The target was an EthD domain-containing protein from Pleosporales.

Target sequence: MGELSSLPCIRVQLCLKKKDEVTDDFFHNYWKGNHVNLALENKNFVDCVIRYNQFHTSPRFKQAAGDFKIPVLEYDRIAEVWVKDIESWQSVVTDPTFVKAIAKDEDNFIKAPIHIMLGYDNTVICEAFNES

Starting antibody Fv, with VH and VL each numbered sequentially: VH: DVQLQESGPSLVKPSQTLSLTCSVTGDVRYAGSLSWIRKFPGNRLEYMGYVDADGDTNYNPSLKSRISITRDTSKNQYYLDLNSVTTEDTATYYCANLFYGYWGQGTLVTVSA VL: DIVLTQSPATLSVTPGNSVSLSCRASQSVDTDLHWYQQKSHESPRLLIKYEDILESGIPSRFRGRGRGTRFRLSINSVETEDFGMYFCQQRSPHSVTFGGGTKLEIK

Structure prediction before any mutation:
Amino acid sequence: MGELSSLPCIRVQLCLKKKDEVTDDFFHNYWKGNHVNLALENKNFVDCVIRYNQFHTSPRFKQAAGDFKIPVLEYDRIAEVWVKDIESWQSVVTDPTFVKAIAKDEDNFIKAPIHIMLGYDNTVICEAFNES
Amino acid sequence: DVQLQESGPSLVKPSQTLSLTCSVTGDVRYAGSLSWIRKFPGNRLEYMGYVDADGDTNYNPSLKSRISITRDTSKNQYYLDLNSVTTEDTATYYCANLFYGYWGQGTLVTVSA
Amino acid sequence: DIVLTQSPATLSVTPGNSVSLSCRASQSVDTDLHWYQQKSHESPRLLIKYEDILESGIPSRFRGRGRGTRFRLSINSVETEDFGMYFCQQRSPHSVTFGGGTKLEIK
């Protein structure tokens, strides 16, 4: 085994709810556009983050998830980043430029509090989905 | 580091379309969204618009009927088209990433019969 | 639609003296206010981002402060390389605007 294959990336999930007064269309467009731009245009974020993914759900998906007869999470979006270690991510989230940009942006459309999960991936099946 | 460079004609006739290219070299991870800004004679800066990483655009409302900003990620190039120009569009045109503070050298475009 | 008003339009100063440039927003931008310098025949140069964060490589004699609608850029002990135009900029969702600029010139 190579050394890289034995070192798992840390996956950070930030679970978000939209503010009640914000429409789903506004939240979708704003989060996908402006929020992504703030993150991608921060050097510390770009240097730290190996992969950045936005998970989107909708009333249609929440209804379909309910048909599986398992309790459905009530978040509207999940922001996901993969980083090499927790310390690197801490340096991003404490960067004054990132904090000033993100705090203002979150106040526009995200309902507090944001919930977090930290962990790592164990990818078991990938090839059918990953077409490069 | 990222380098930005504008290219295109320096002289355009009224009613024509002004077309400029911004070429991005260096570490393209920091290219981000790309804005076009122009400086008029008299040193006034005007934001024209940007295109983001997803290809979505935002335009200055005063230009929205005449402007198009596009990108080609395979070439790391961004394009500005400004339709139906007049002499009032004479300016130095810049491409920039406003968040990282990277700016091209600027290119003077004169609109003249 | 946020209008940024800079004053004065022109500021004459002897090198070594200190100056303060003003930028006022028509509505609150919180701390999302940035400062640029543009010298003759050069591209704009980002000095200060998000009200008071000094960009890497910018001399510490530059200082920003403000919040909401009123902002200032201070330059302590102006040096000859500081002469030129200064612009404030805001970036609200779906809007980017620049102030009209302040020309800093030798007295």

All structures and outcomes reported here were predicted computationally, and none was measured by experiment.

The first trial introduced VL P93Y in CDR-L3. The predicted grip on the target neither tightened nor loosened relative to the baseline, the best design so far and at this point the starting Fv. Proline had rested against target Y30, and tyrosine did the same. The larger ring found no new partner, which may explain why it brought no advantage, and the mutation was not kept.

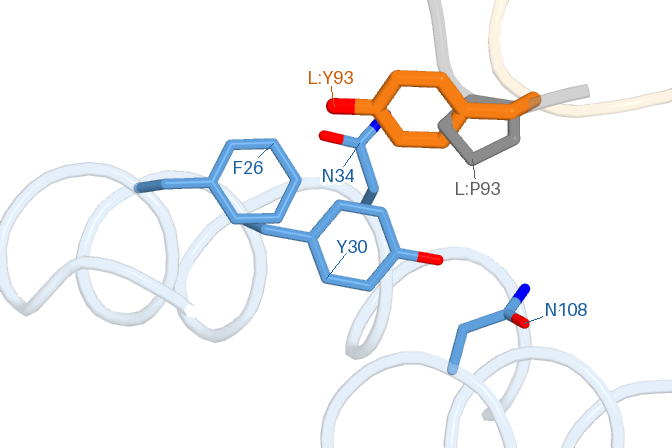
VL P93Y near target F26, Y30, N34 and N108, with the old side chain in gray, the new one in orange and target residues in blue. Only one of the repeated predictions is pictured each time, with dashes for its possible hydrogen bonds; the description keeps to bonds found in a majority of the models.

Under VH R29H, tested in CDR-H1 in the second trial, the predicted affinity moved sharply downward. Arginine had formed a salt bridge with target D47, whereas the histidine variant could not be placed reliably on the target. Histidine is shorter and mostly uncharged at neutral pH, so it probably lacked both the reach and the charge to engage that carboxylate. R29 was retained.

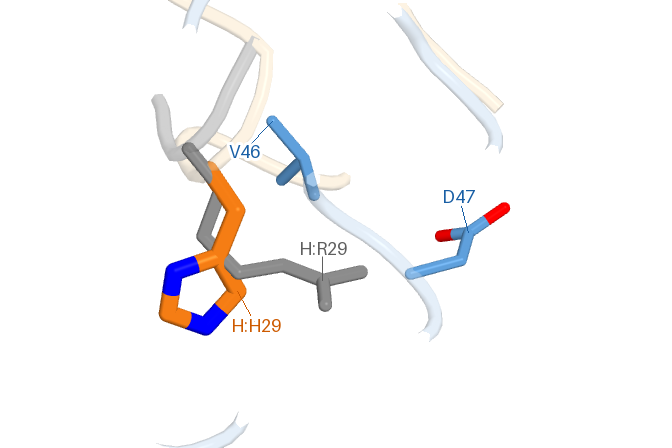
VH R29H beside target V46 and D47.

The third trial combined VL T31D in CDR-L1 with VL I53Q in CDR-L2. In comparison to the baseline, this binder showed a large loss of predicted affinity. T31 had only grazed target K100, while I53 had lain against target P96, T97 and K100. The variant gave no dependable model of the complex. A polar glutamine may be a poor substitute for isoleucine against a proline ring and the hydrocarbon stem of a lysine, but its effect could not be separated from that of T31D. Both mutations were discarded.

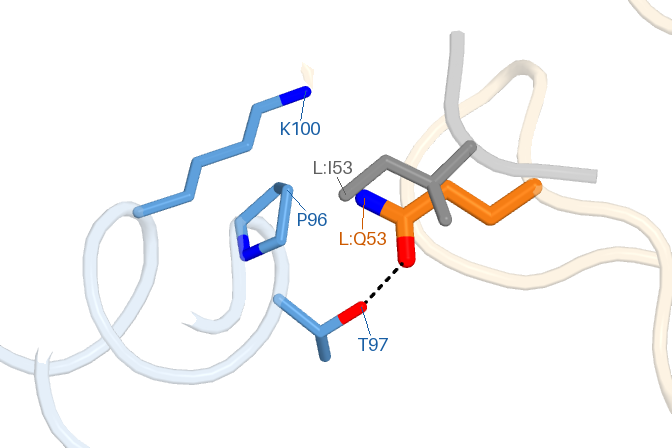
VL I53Q with target P96, T97 and K100.

In the fourth trial, a mutant bearing VH S33L in CDR-H1 and VH Y100L in CDR-H3 was predicted to bind about as well as the baseline. S33 had made hydrogen bonds with target E41, and L33 instead packed against target N37 and E41. L100 kept the tyrosine's packing on target E41, N42 and K43 but gave up its hydrogen bonds to the backbone of target L40 and N42.

Elsewhere, VL R91 gained a salt bridge with target E41, while VH R29 lost its bridge to target D47 and VH Y30 no longer packed on target K43. These gains and losses may have roughly cancelled, and the baseline stood.

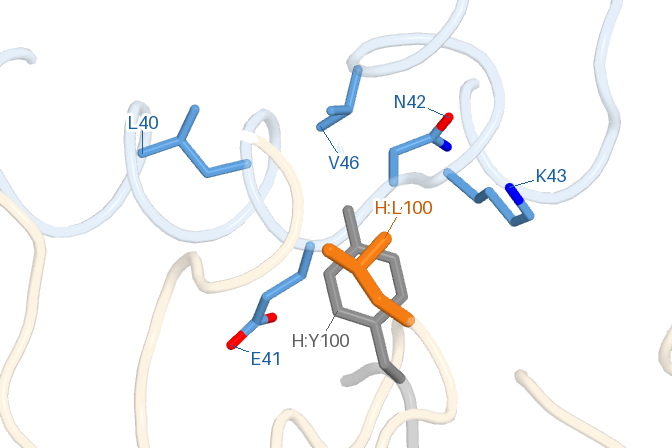
VH Y100L alongside target L40, E41, N42, K43 and V46.

For the binder carrying VL D52E and VL I53W, adjacent CDR-L2 mutations examined in the fifth trial, the modelled association was strongly disfavored relative to the baseline. D52 had formed a salt bridge with target K100, and I53 had covered the surface at target P96, T97 and K100. No trustworthy binding mode emerged for the variant. Glutamate preserved the charge, but both replacements were larger, so crowding against this helix was a plausible cause. Neither could be blamed individually, and neither was kept.

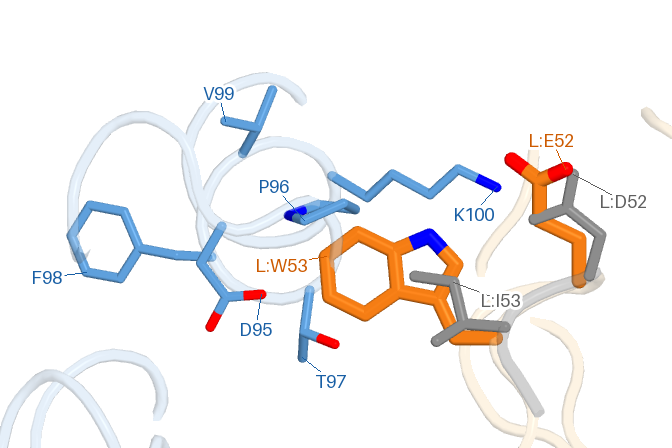
VL D52E and VL I53W, overlaid on the earlier design's pose, with target D95 to K100.

The sixth trial paired VH D52Y in CDR-H2 with VL E51L in CDR-L2, and the computed grip loosened greatly. VH D52 had made only marginal contact with target N37, whereas VL E51 had been a salt-bridge partner of target K100. The position of the mutated Fv on the target was uncertain. Leucine could not have maintained the ionic pairing, although the bulk of the new tyrosine may also have interfered. The pair was rejected.

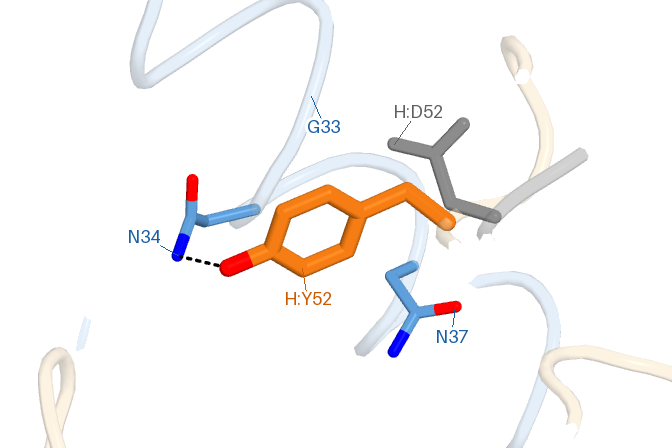
VH D52Y near target G33, N34 and N37.

Under VH Y30F, the CDR-H1 mutation of the seventh trial, the expected affinity moved downward. The tyrosine had packed against target K43, V46 and D47 and had hydrogen-bonded to D47. The phenylalanine variant yielded no reliable pose to compare with this. Because the mutation removed only the hydroxyl, the result suggested that the bond to D47 contributed something the ring alone could not supply. VH Y30 stayed.

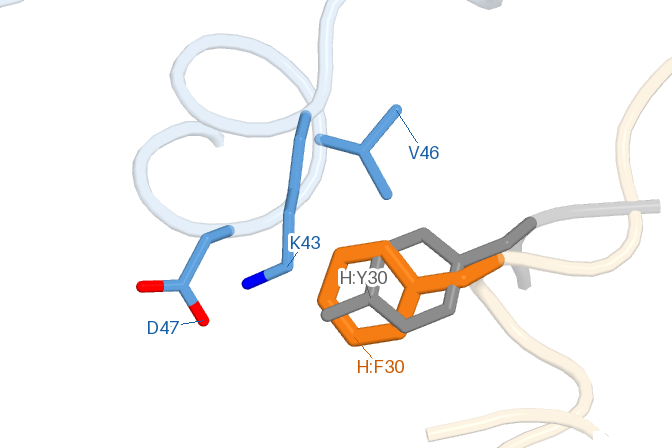
VH Y30F with target K43, V46 and D47.

The eighth trial placed VL D52W in CDR-L2. Compared with the baseline, the binder showed a steep loss of predicted affinity. Tryptophan removed the carboxylate that had paired with target K100, and the resulting complex could not be modelled with confidence. Lost charge and added bulk were both possible causes. Together with the fifth trial, this was consistent with a preference for a short acidic side chain, and the aspartate remained.

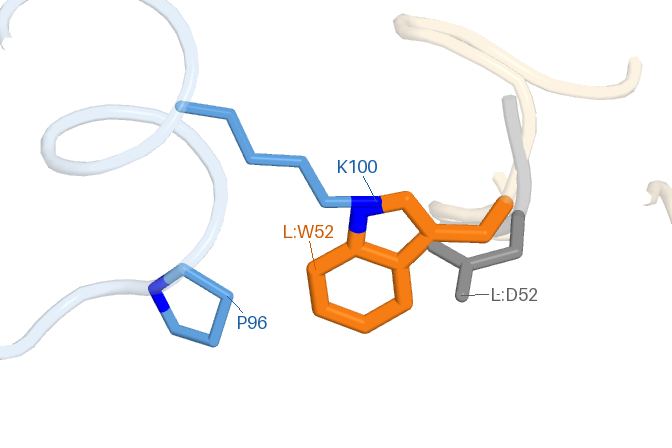
VL D52W, superimposed on the earlier design's pose, with target P96 and K100.

In the ninth trial, the CDR-H3 mutant VH Y100F had diminished predicted binding and was set aside. Phenylalanine lacked the hydroxyl available to tyrosine for bonding to the backbone of target L40 and N42, and the variant's placement was unresolved. That loss could not be a complete explanation, since leucine also lacks a hydroxyl and had been tolerated alongside VH S33L. The accompanying mutation may have compensated, or leucine may fit better than an unanchored ring. The contacts did not settle the matter.

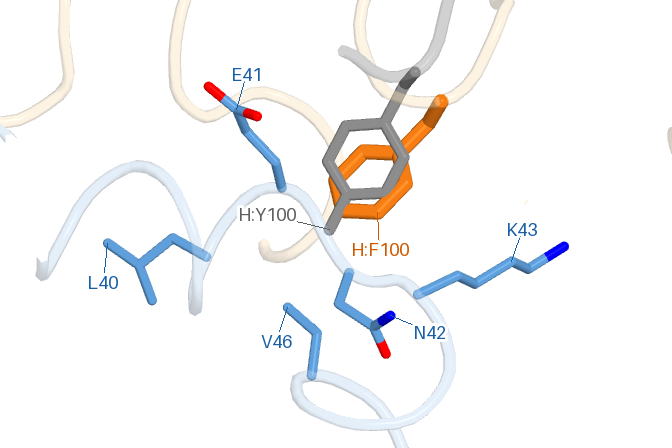
VH Y100F beside target L40, E41, N42, K43 and V46.

For the binder carrying VH Y100D, in the tenth trial, the computed association was heavily disfavored relative to the baseline. Tyrosine had spread across target E41, N42 and K43, and no credible bound arrangement was found with aspartate. This short side chain offers little packing surface and would bring a negative charge close to target E41, which may explain why it fared worse than phenylalanine. It was not adopted.

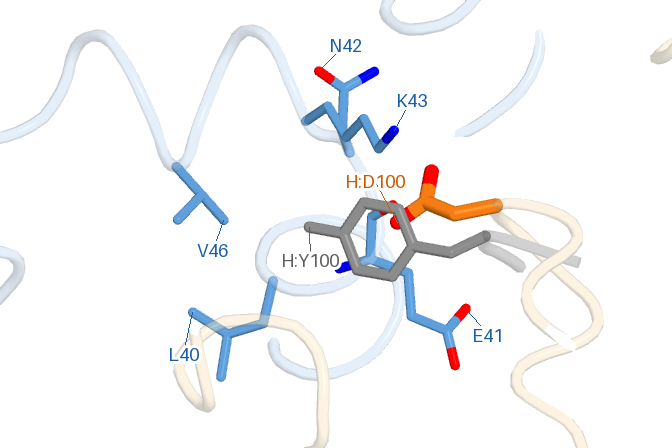
VH Y100D with target L40, E41, N42, K43 and V46.

The eleventh trial combined VH F99M and VH Y100L in CDR-H3, and the predicted grip was essentially unchanged. F99 had packed on target L38 and E41, while methionine reached only E41. L100 lay against target E41 and K43, without the tyrosine's hydrogen bonds or its contact with target N42. As in the fourth trial, VL R91 gained a salt bridge with target E41 and VH R29 lost the one with target D47. The interface appeared able to rearrange around nonring hydrophobic residues here, but with no net benefit the baseline was left in place.

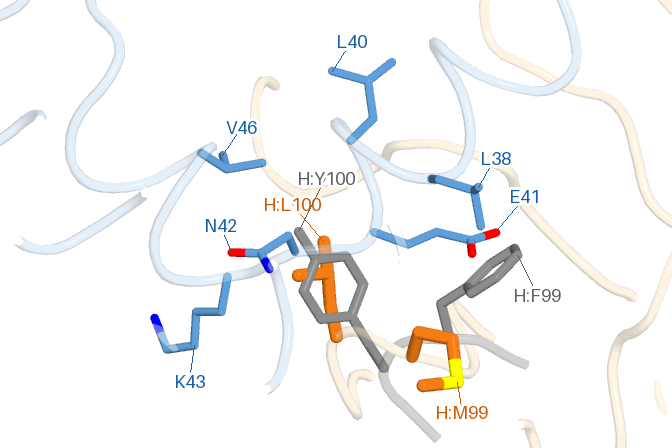
VH F99M and VH Y100L near target L38, L40, E41, N42, K43 and V46.

Under VH D54L, introduced in CDR-H2 in the twelfth trial, the predicted affinity moved upward. The aspartate had no persistent contact with the target, whereas leucine packed on target G33 and V36. A glycine leaves the face of a helix exposed, and a valine on the next turn extends that nonpolar patch. Leucine probably helped by covering this surface without displacing any established interaction. This variant became the baseline.

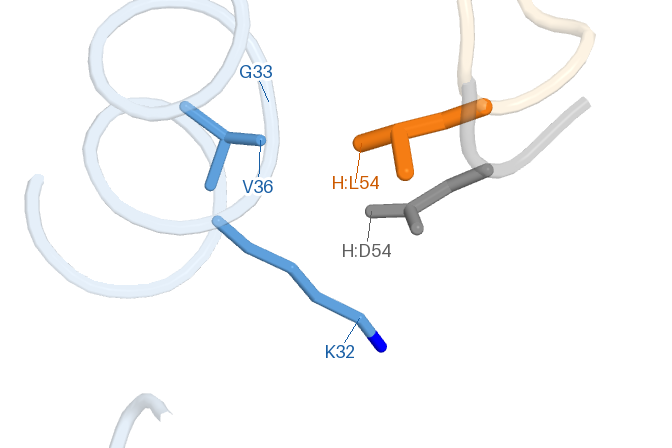
VH D54L with target K32, G33 and V36.

The thirteenth trial added VH A53Y at the neighboring CDR-H2 position. In comparison to the new baseline, the binder showed a gain in predicted affinity. Alanine had scarcely reached target N37 and L40. Tyrosine packed against target V36 and L40 and formed a hydrogen bond to the backbone of target K32, so its ring and polar tip both appeared to suit this helix.

Other contacts formed as well: VH L54 with target K32, VH R29 with target V46, and a salt bridge between VL R91 and target E41. Some of the benefit may therefore have come from a better seating of the whole Fv. The mutation was carried forward with D54L.

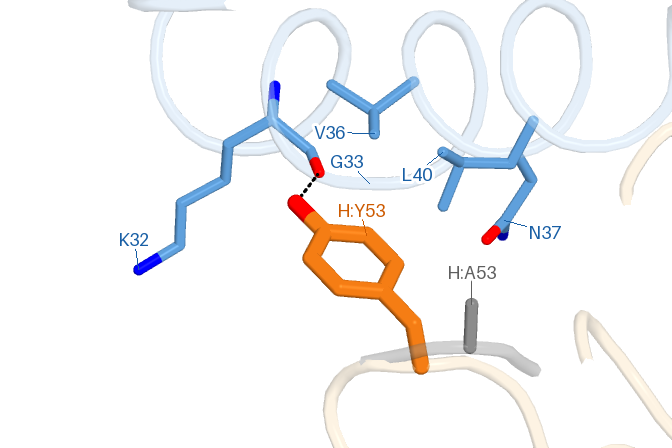
VH A53Y with target K32, G33, V36, N37 and L40.

In the fourteenth trial, the mutant bearing VH S33R in CDR-H1 and VH Y100L in CDR-H3 had enhanced predicted binding. Arginine replaced the serine's hydrogen bond to target E41 with a salt bridge and also packed on target N37, while VL R91 lost its own bridge to E41. L100 preserved the packing on target E41, N42 and K43 but not the hydrogen bond to the backbone of target L40.

Y100L had appeared earlier only in neutral combinations, which made the new charge pair an attractive explanation. However, the baseline had since changed and neither mutation was tested alone, so the gain could be assigned only to the pair. Both entered the baseline.

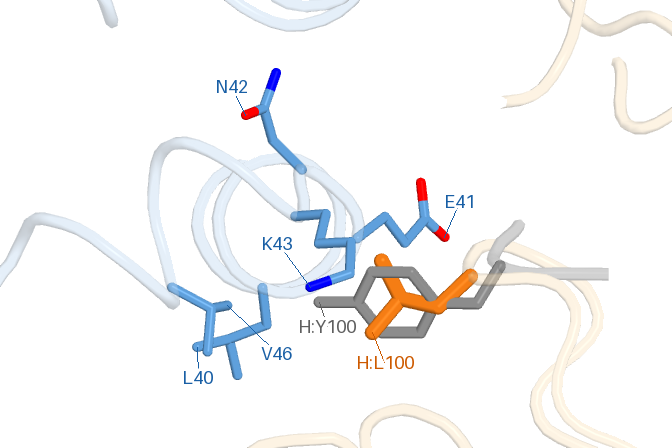
VH Y100L near target L40, E41, N42, K43 and V46.

For the binder carrying VH G32K in CDR-H1 and VL D32N in CDR-L1, in the fifteenth trial, the predicted association was disfavored relative to the baseline. The glycine had no lasting target contact, and the lysine packed on target L40. VL D32 had paired with target K104 in the starting design but no longer engaged the target steadily, and neither did asparagine. VL R91 regained its salt bridge with target E41.

The added contacts did not account for the decline. Replacing glycine may have strained the loop, or the increased positive charge may have been unwelcome near a lysine-rich surface. Neither mutation was kept.

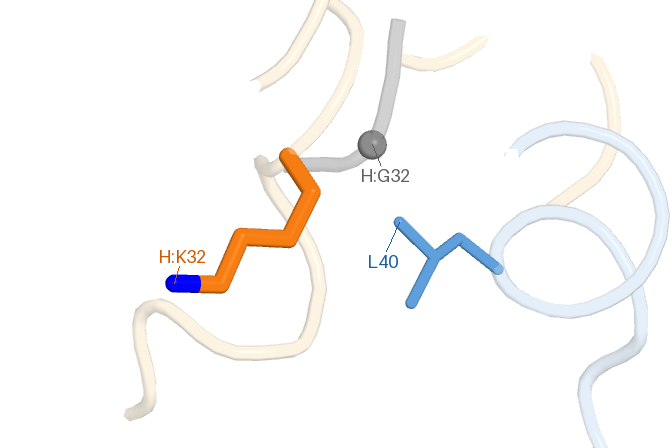
VH G32K beside target L40.

The best design overall was thus that of the fourteenth trial, carrying VH S33R, A53Y, D54L and Y100L with VL unchanged. It was predicted to bind far better than the starting Fv, although confidence in its modelled interface was only moderate.

Final sequences: VH: DVQLQESGPSLVKPSQTLSLTCSVTGDVRYAGRLSWIRKFPGNRLEYMGYVDYLGDTNYNPSLKSRISITRDTSKNQYYLDLNSVTTEDTATYYCANLFLGYWGQGTLVTVSA VL: DIVLTQSPATLSVTPGNSVSLSCRASQSVDTDLHWYQQKSHESPRLLIKYEDILESGIPSRFRGRGRGTRFRLSINSVETEDFGMYFCQQRSPHSVTFGGGTKLEIK

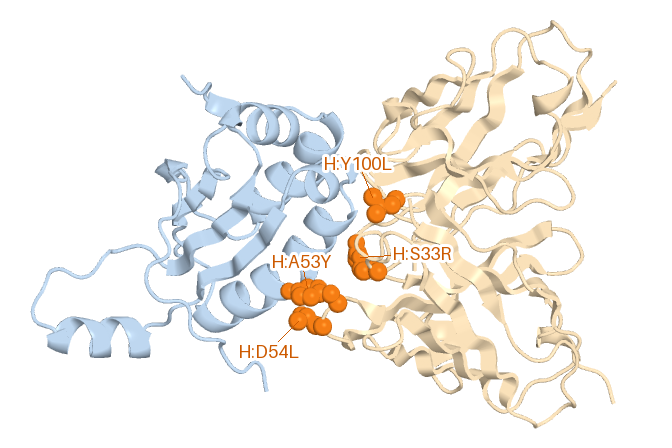
The whole final complex, with the target in pale blue, the binder in pale orange and side chains that differ from the start as orange spheres.

Taken together, the predictions favored hydrophobic coverage of the target helix spanning K32 to L40, provided by leucine at VH 54 and by tyrosine at VH 53, which also bonded to the helix backbone. Around target E41, they favored arginine at VH 33 in combination with leucine at VH 100, with VH F99 packing alongside. Near target V46 and D47, they preferred the hydroxyl-bearing ring of VH Y30 and the long side chain of VH R29, which in the final model engaged V46 instead of D47. On the other side of the site, the favored design kept the acidic VL E51 and D52 against target K100, with VL Y50 and I53 packing around target T97 and VL D30 pairing with target K104.

The predictions argued against histidine at VH 29, phenylalanine at VH 30, and phenylalanine or especially aspartate at VH 100. Every variant that altered VL 51 to 53 also fared much worse, although most carried a second mutation. The most clearly attributable predicted gains came from giving underused CDR-H2 positions larger side chains suited to the nearby nonpolar surface, while leaving the acidic and hydrophobic residues around target K100 intact.